# Side-chain changes in a minibinder against PqqA binding protein

The target is PqqA binding protein from Pseudomonadota: MGPDVIPTFASTHRLQWEEAQDCHVILYPEGMVKLNPTSAEILQQCDGEKDVKTIIEDLQKKYSGADLEEDILKFLEVAHGNGWIRTK

The starting minibinder: SNEAEEKFENKVDAQVGKILSLADWLIEVYKERLEEGEYSEERFENSKEFHYKIYKEEYPNSEKLQKAIEKFYEKMEKASEELEKKKEELEAQ

Folding the sequences together gives this model.
């Protein structure tokens, strides 16, 4: 996924906090997927306005410059392959 | 304490809003599927029952949440009737 790509949620999927699950989930018509906190934080950046480069920079800044690029890119590819997000 | 009770009620109110908006969102998804020829009553029913069961288990003792869950179900039942009527109209053409 290129650095200038802008991820956003597919119209059939939404990110939501679920109190009884004590985690974020991806909701879709046929079910839900529980997310670990790291996955949820990456997906919270997918607003249809930030590009991948900015998402990586913002998260690395939040976590004191930790090298997260490979992990973020791998996760975004998985999310795209699952149909949770789309690119523009 | 009163503070803890207020925080819990705020979370309940937020969840009520999410449950009610879920019905509206699912109905729009299935309207689009119907127009694309990808709708079936079985799929809509499965979606309704899945989300209903999940939320019914989430807060079994919250009257507000139980009312919201029943309203979700009612909205989905009414939408099912509308979608079936629309499907019949399209098939009659």

All structures and binding changes here are computed predictions, not laboratory measurements.

1. Q15R, in the binder's first helix, is predicted to weaken binding relative to the starting design. Gln15 only grazes target Gln16, Trp17, Glu18 and Glu19. Arginine might seem a good partner for the glutamates, but the mutant cannot be placed reliably on the target, so no contacts explain the loss. Gln15 stays.

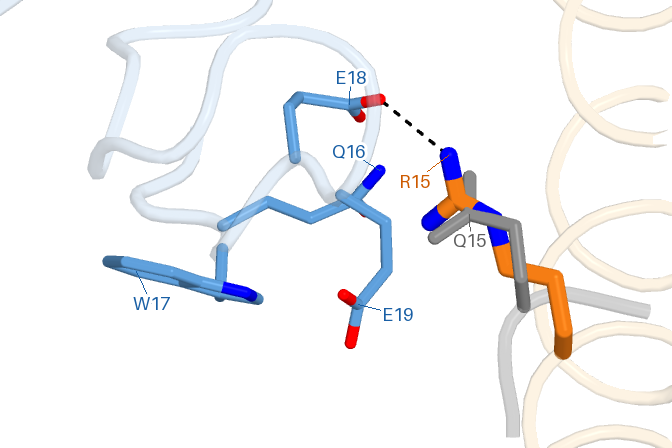
Q15R, with the old side chain in gray, the new one in orange, and target Gln16, Trp17, Glu18 and Glu19 in blue. The close-ups each come from a single predicted structure, whose polar contacts are dashed; only those that persist from model to model count as bonds in the text.

2. K18S, also in the first helix, leaves predicted binding about the same. Lys18 packs against target Gln16 and forms hydrogen bonds involving backbone atoms with target Arg14 and Trp17. The serine mutant has no dependable modelled position, so it is unclear what becomes of these interactions. The starting design is kept.

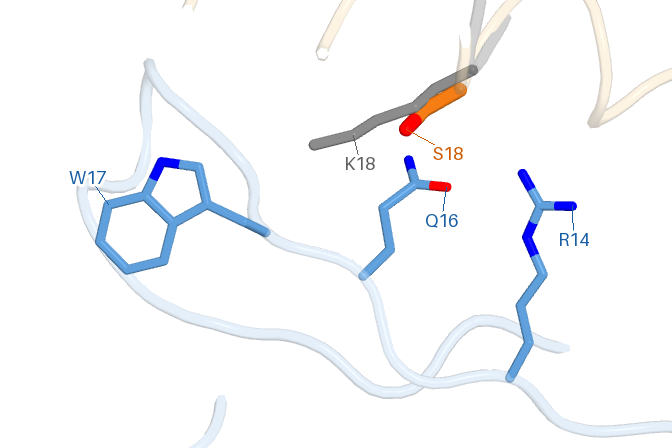
K18S beside target Arg14, Gln16 and Trp17.

3. H51Y, in the second helix, is expected to enhance affinity greatly. His51 hydrogen-bonds to the backbone of target Tyr28 and Pro29. Tyr51 keeps the bond to target Tyr28, exchanges Pro29 for Gly31, and packs against Leu27. The longer side chain probably suits this site because it covers a nonpolar surface while its hydroxyl reaches exposed backbone. This mutant becomes the best design so far.

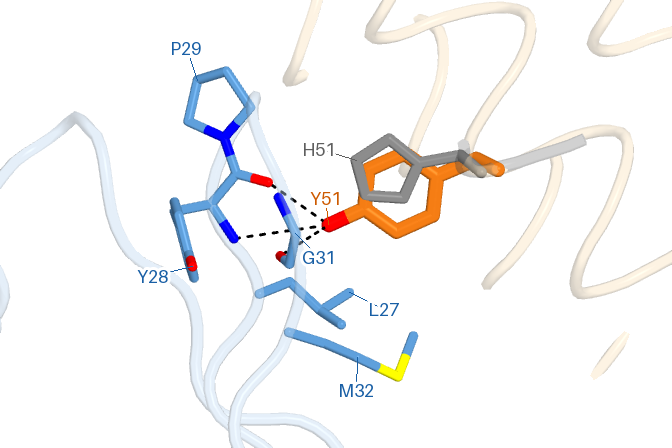
H51Y with target Leu27, Tyr28, Pro29, Gly31 and Met32.

4. With F50S, the design is predicted to bind worse. Phe50, in the second helix, rests on target Gly31. Ser50 instead hydrogen-bonds to the backbone of target Glu30, while binder Tyr51 gains packing on target Gly31 and binder Tyr59 a hydrogen bond to target Glu18. These additions apparently cannot replace a bulky nonpolar group lying over the glycine. Phe50 is retained.

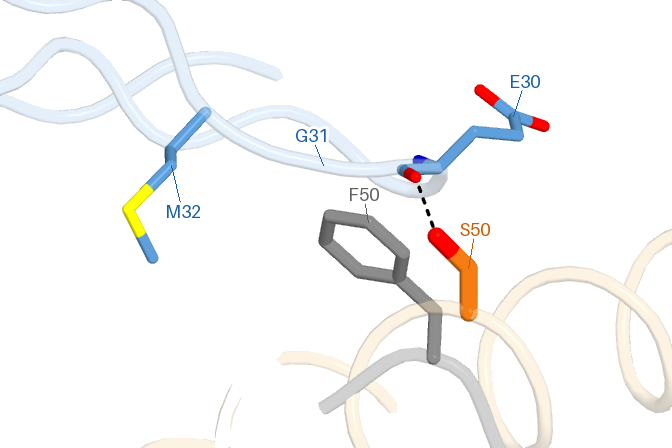
F50S near target Glu30, Gly31 and Met32.

5. The W25Q mutant is expected to be a much weaker binder. From the first helix, Trp25 spreads across target Thr12, His13, Arg14, Leu27 and Tyr28 and hydrogen-bonds to the backbone of Ser11. No reliable arrangement of the complex emerges with glutamine. A likely cause is the loss of the broad indole ring, which bridges separate stretches of the target chain. The change is dropped.

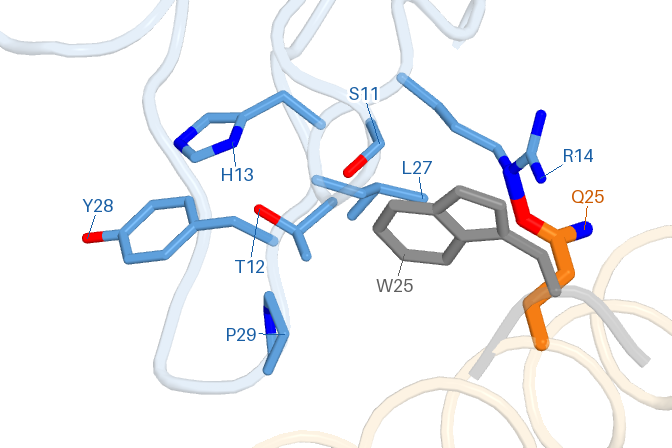
W25Q among target Ser11 to Arg14 and Leu27 to Pro29.

6. S47N is predicted to weaken binding sharply. Ser47, in the second helix, hydrogen-bonds to the backbone of target Pro29. Asparagine can form such bonds too, but may be too large for the space beside this loop. That reading is tentative, because the mutant's placement on the target is uncertain. Ser47 remains.

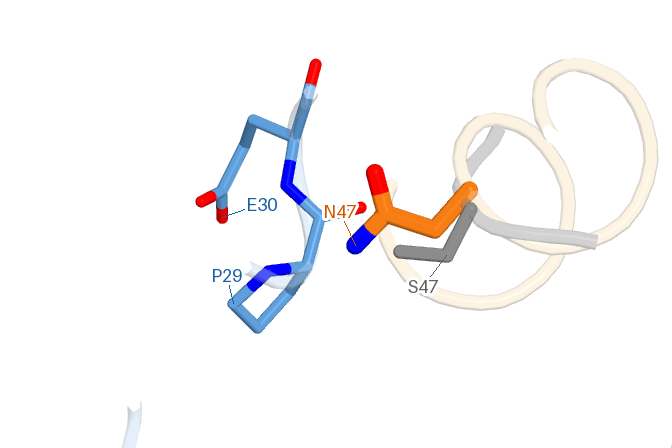
S47N, with the mutant laid onto the earlier design's pose, beside target Pro29 and Glu30.

7. Y59R, in a binder loop, is inferior by the score. Tyr59 packs against target Ala20 and hydrogen-bonds to its backbone, whereas Arg59 makes no lasting contact with the target. A flexible, charged chain seems a poor substitute for a ring against this small nonpolar residue, and the tyrosine is kept.

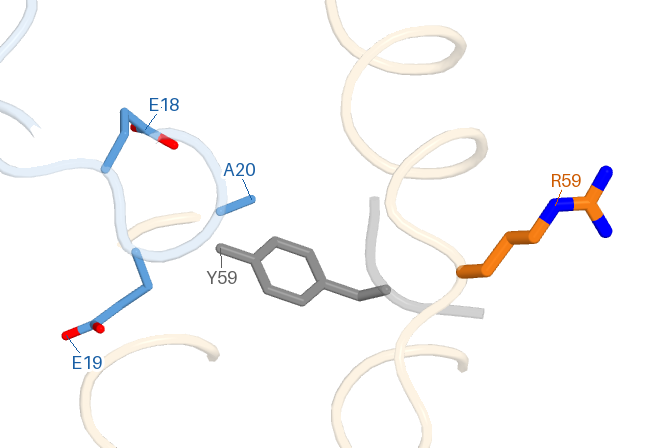
Y59R alongside target Glu18, Glu19 and Ala20.

8. V29I is predicted to strengthen binding. Val29, in the first helix, touches target Thr12; Ile29 holds that contact and also reaches target Pro29. The extra carbon probably fills a little space between the target loops while preserving the branched, nonpolar character of valine. The change joins H51Y in the best design so far.

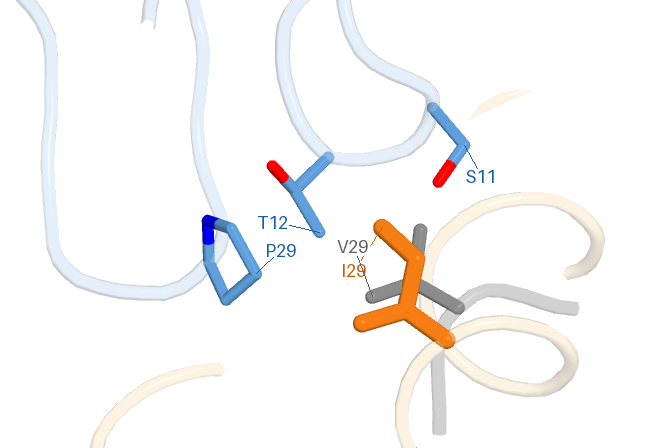
V29I with target Ser11, Thr12 and Pro29.

9. E58Y, in the second helix, is expected to enhance affinity. Glu58 contacts target Ala20 and hydrogen-bonds to Gln21, but lies close to the like charge of target Glu18. Tyr58 packs against target Glu18, Ala20, Gln21 and Met32. Meanwhile, binder Tyr59 takes over from binder Tyr55 in bonding to and packing against Glu18. Both relief of repulsion and wider packing plausibly contribute. E58Y is carried forward with H51Y and V29I.

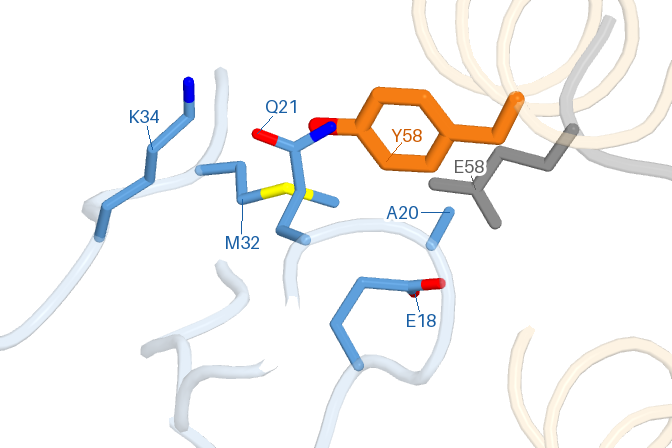
E58Y among target Glu18, Ala20, Gln21, Met32 and Lys34.

10. The W25E mutant is predicted to bind far worse than the best design so far. Glu25 lies against target Arg14 and forms a salt bridge with it, but gives up the tryptophan's contacts with target Thr12, His13, Leu27 and Tyr28. Pairing the charges appears to be worth much less than covering this surface. Trp25 stays.

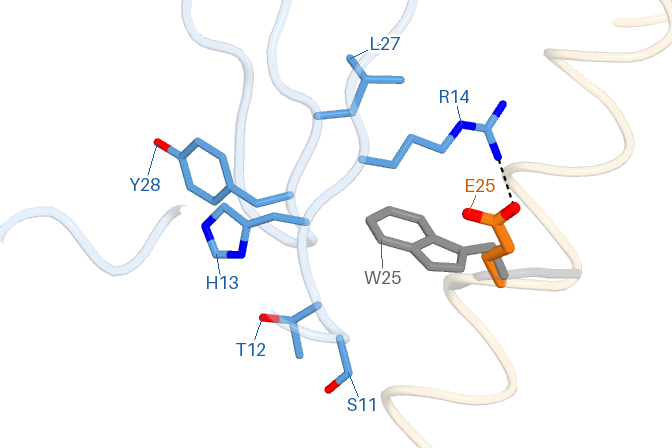
W25E beside target Ser11 to Arg14, Leu27 and Tyr28.

11. K11Y, in the first helix, is expected to reduce affinity. Both side chains pack against target Glu19. Elsewhere, binder Tyr55 regains contacts with target Gln16 and Glu18, while binder Tyr59 stops packing on Glu18. These shifts give no clear explanation, although removing a positive charge near the acidic Glu19 may matter. Lys11 is retained.

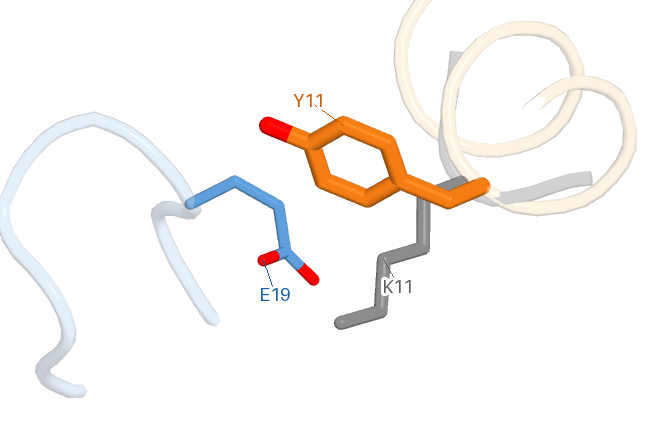
K11Y next to target Glu19.

12. F50L makes little difference to predicted binding. Phe50 now covers target Gly31 and Met32, whereas Leu50 covers Glu30 and Gly31, and binder Leu22 gains packing against target Arg14. Taken with the loss for serine, this suggests that position 50 needs nonpolar bulk but not necessarily an aromatic ring. The best design so far keeps phenylalanine.

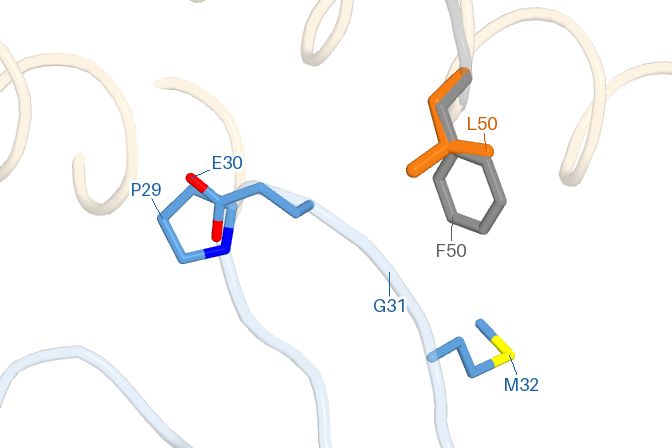
F50L with target Pro29, Glu30, Gly31 and Met32.

13. After Y58F, expected affinity is essentially unchanged. Phe58 meets target Glu18, Ala20, Gln21 and Met32 just as Tyr58 does, and binder Tyr55 recovers a hydrogen bond to Glu18. The hydroxyl therefore seems dispensable, and the earlier gain at this position probably comes from adding a ring, removing a charge, or both. Tyr58 remains.

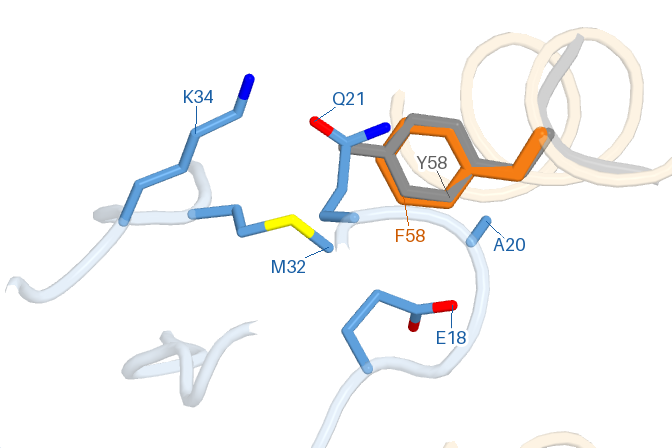
Y58F near target Glu18, Ala20, Gln21, Met32 and Lys34.

14. L22D, in the first helix, is predicted to weaken binding. Leu22 only brushes target Arg14 and Leu27. Asp22 forms a salt bridge with Arg14 and a hydrogen bond to target Gln16, but the backbone hydrogen bond between binder Lys18 and target Arg14 disappears. The new interactions may not repay that loss and the cost of stripping water from a carboxylate. The change is set aside.

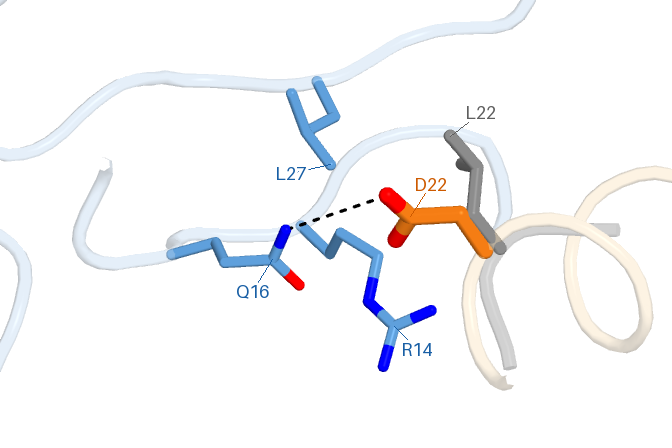
L22D alongside target Arg14, Gln16 and Leu27.

15. W25Q, now made in the design that also carries V29I and E58Y, is again far inferior by the score. This time contacts can be read: Gln25 packs against and hydrogen-bonds to target Arg14, but reaches none of the tryptophan's other partners. Binder Tyr59 also loses its packing on target Glu18. The gains elsewhere evidently do not make the indole expendable, and Trp25 is kept.

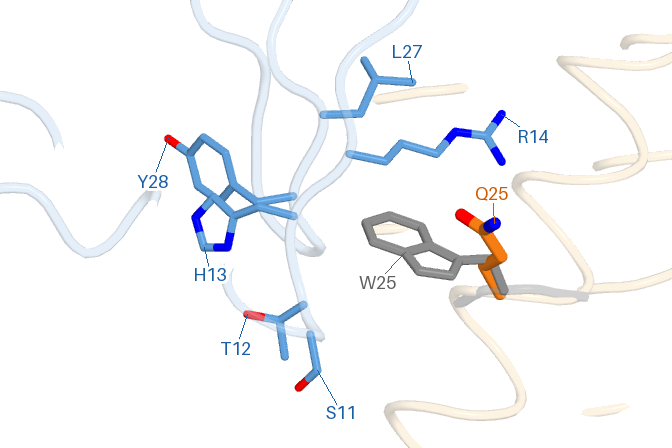
W25Q with target Ser11 to Arg14, Leu27 and Tyr28.

16. I54Y, in the second helix, is expected to give a weaker binder. Ile54 rests against target Met32. Tyr54 keeps that contact and adds packing and hydrogen bonds with target Glu18 and Gln21, and binder Tyr51 and Tyr55 gain contacts too. However, binder Tyr58 no longer packs on Glu18 or Met32, nor binder Tyr59 on Glu18. The new ring probably competes for surface its neighbors already cover. Ile54 stays.

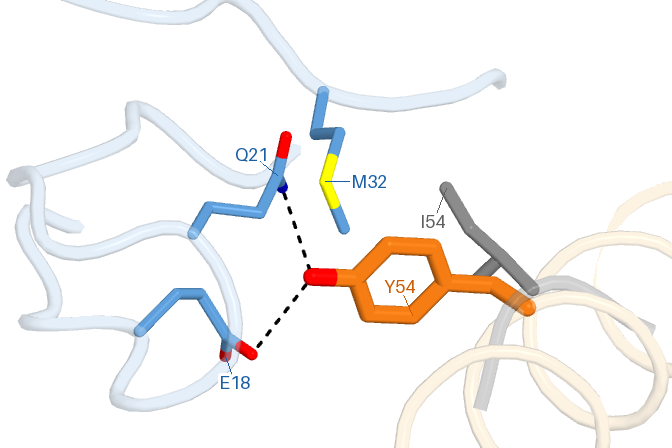
I54Y beside target Glu18, Gln21 and Met32.

17. W25I is expected to reduce affinity greatly. Of the target residues under the tryptophan, Ile25 touches only Arg14, and binder Lys18 loses its backbone hydrogen bond with that arginine. Since nonpolar, polar and acidic replacements all fare badly, the size and flat shape of the indole seem to matter more than hydrophobicity alone. The change is not adopted.

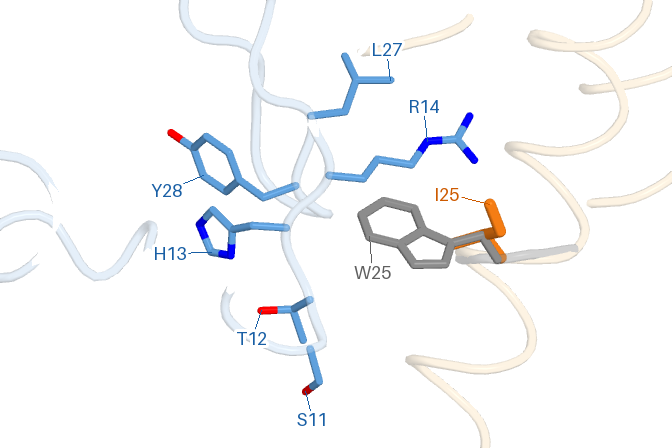
W25I among target Ser11 to Arg14, Leu27 and Tyr28.

The best design overall is mutant 9, which combines V29I, H51Y and E58Y. It is predicted to bind far better than the starting design, and its interface is modelled with confidence.

Its sequence: SNEAEEKFENKVDAQVGKILSLADWLIEIYKERLEEGEYSEERFENSKEFYYKIYKEYYPNSEKLQKAIEKFYEKMEKASEELEKKKEELEAQ

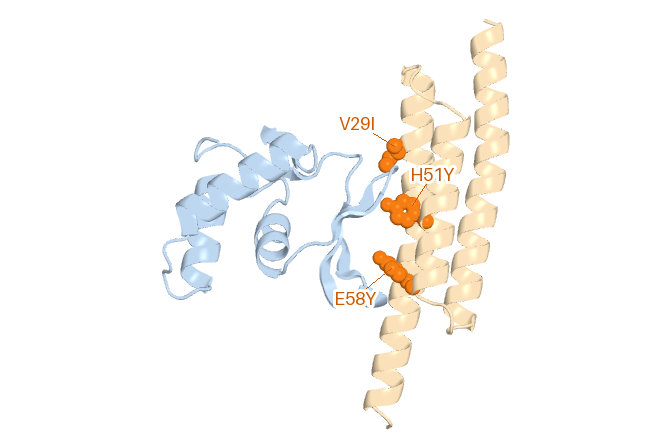
The whole final complex, with the target in pale blue, the binder in pale orange, and the changed side chains Ile29, Tyr51 and Tyr58 as orange spheres.

Against this target, the predictions favor aromatic and nonpolar side chains fitted to its surface, supported by hydrogen bonds to its backbone. The largest effects arise at binder positions 25, 47 and 51. They favor tryptophan at 25 to span target Thr12 to Arg14, Leu27 and Tyr28; a small serine at 47 to bond with the backbone of target Pro29; and tyrosine at 51 to cover target Leu27 while reaching the backbone of Tyr28 and Gly31.

Around these, the predictions prefer isoleucine to valine at binder position 29, phenylalanine or leucine to serine at 50, and tyrosine or phenylalanine to glutamate at 58, beside target Glu18. They also favor keeping binder Lys11, Gln15 and Tyr59 over the replacements tried. They disfavor shrinking position 25, placing aspartate at 22, and crowding another ring into 54. In these models, a new salt bridge or hydrogen bond seldom makes up for the established contacts it displaces.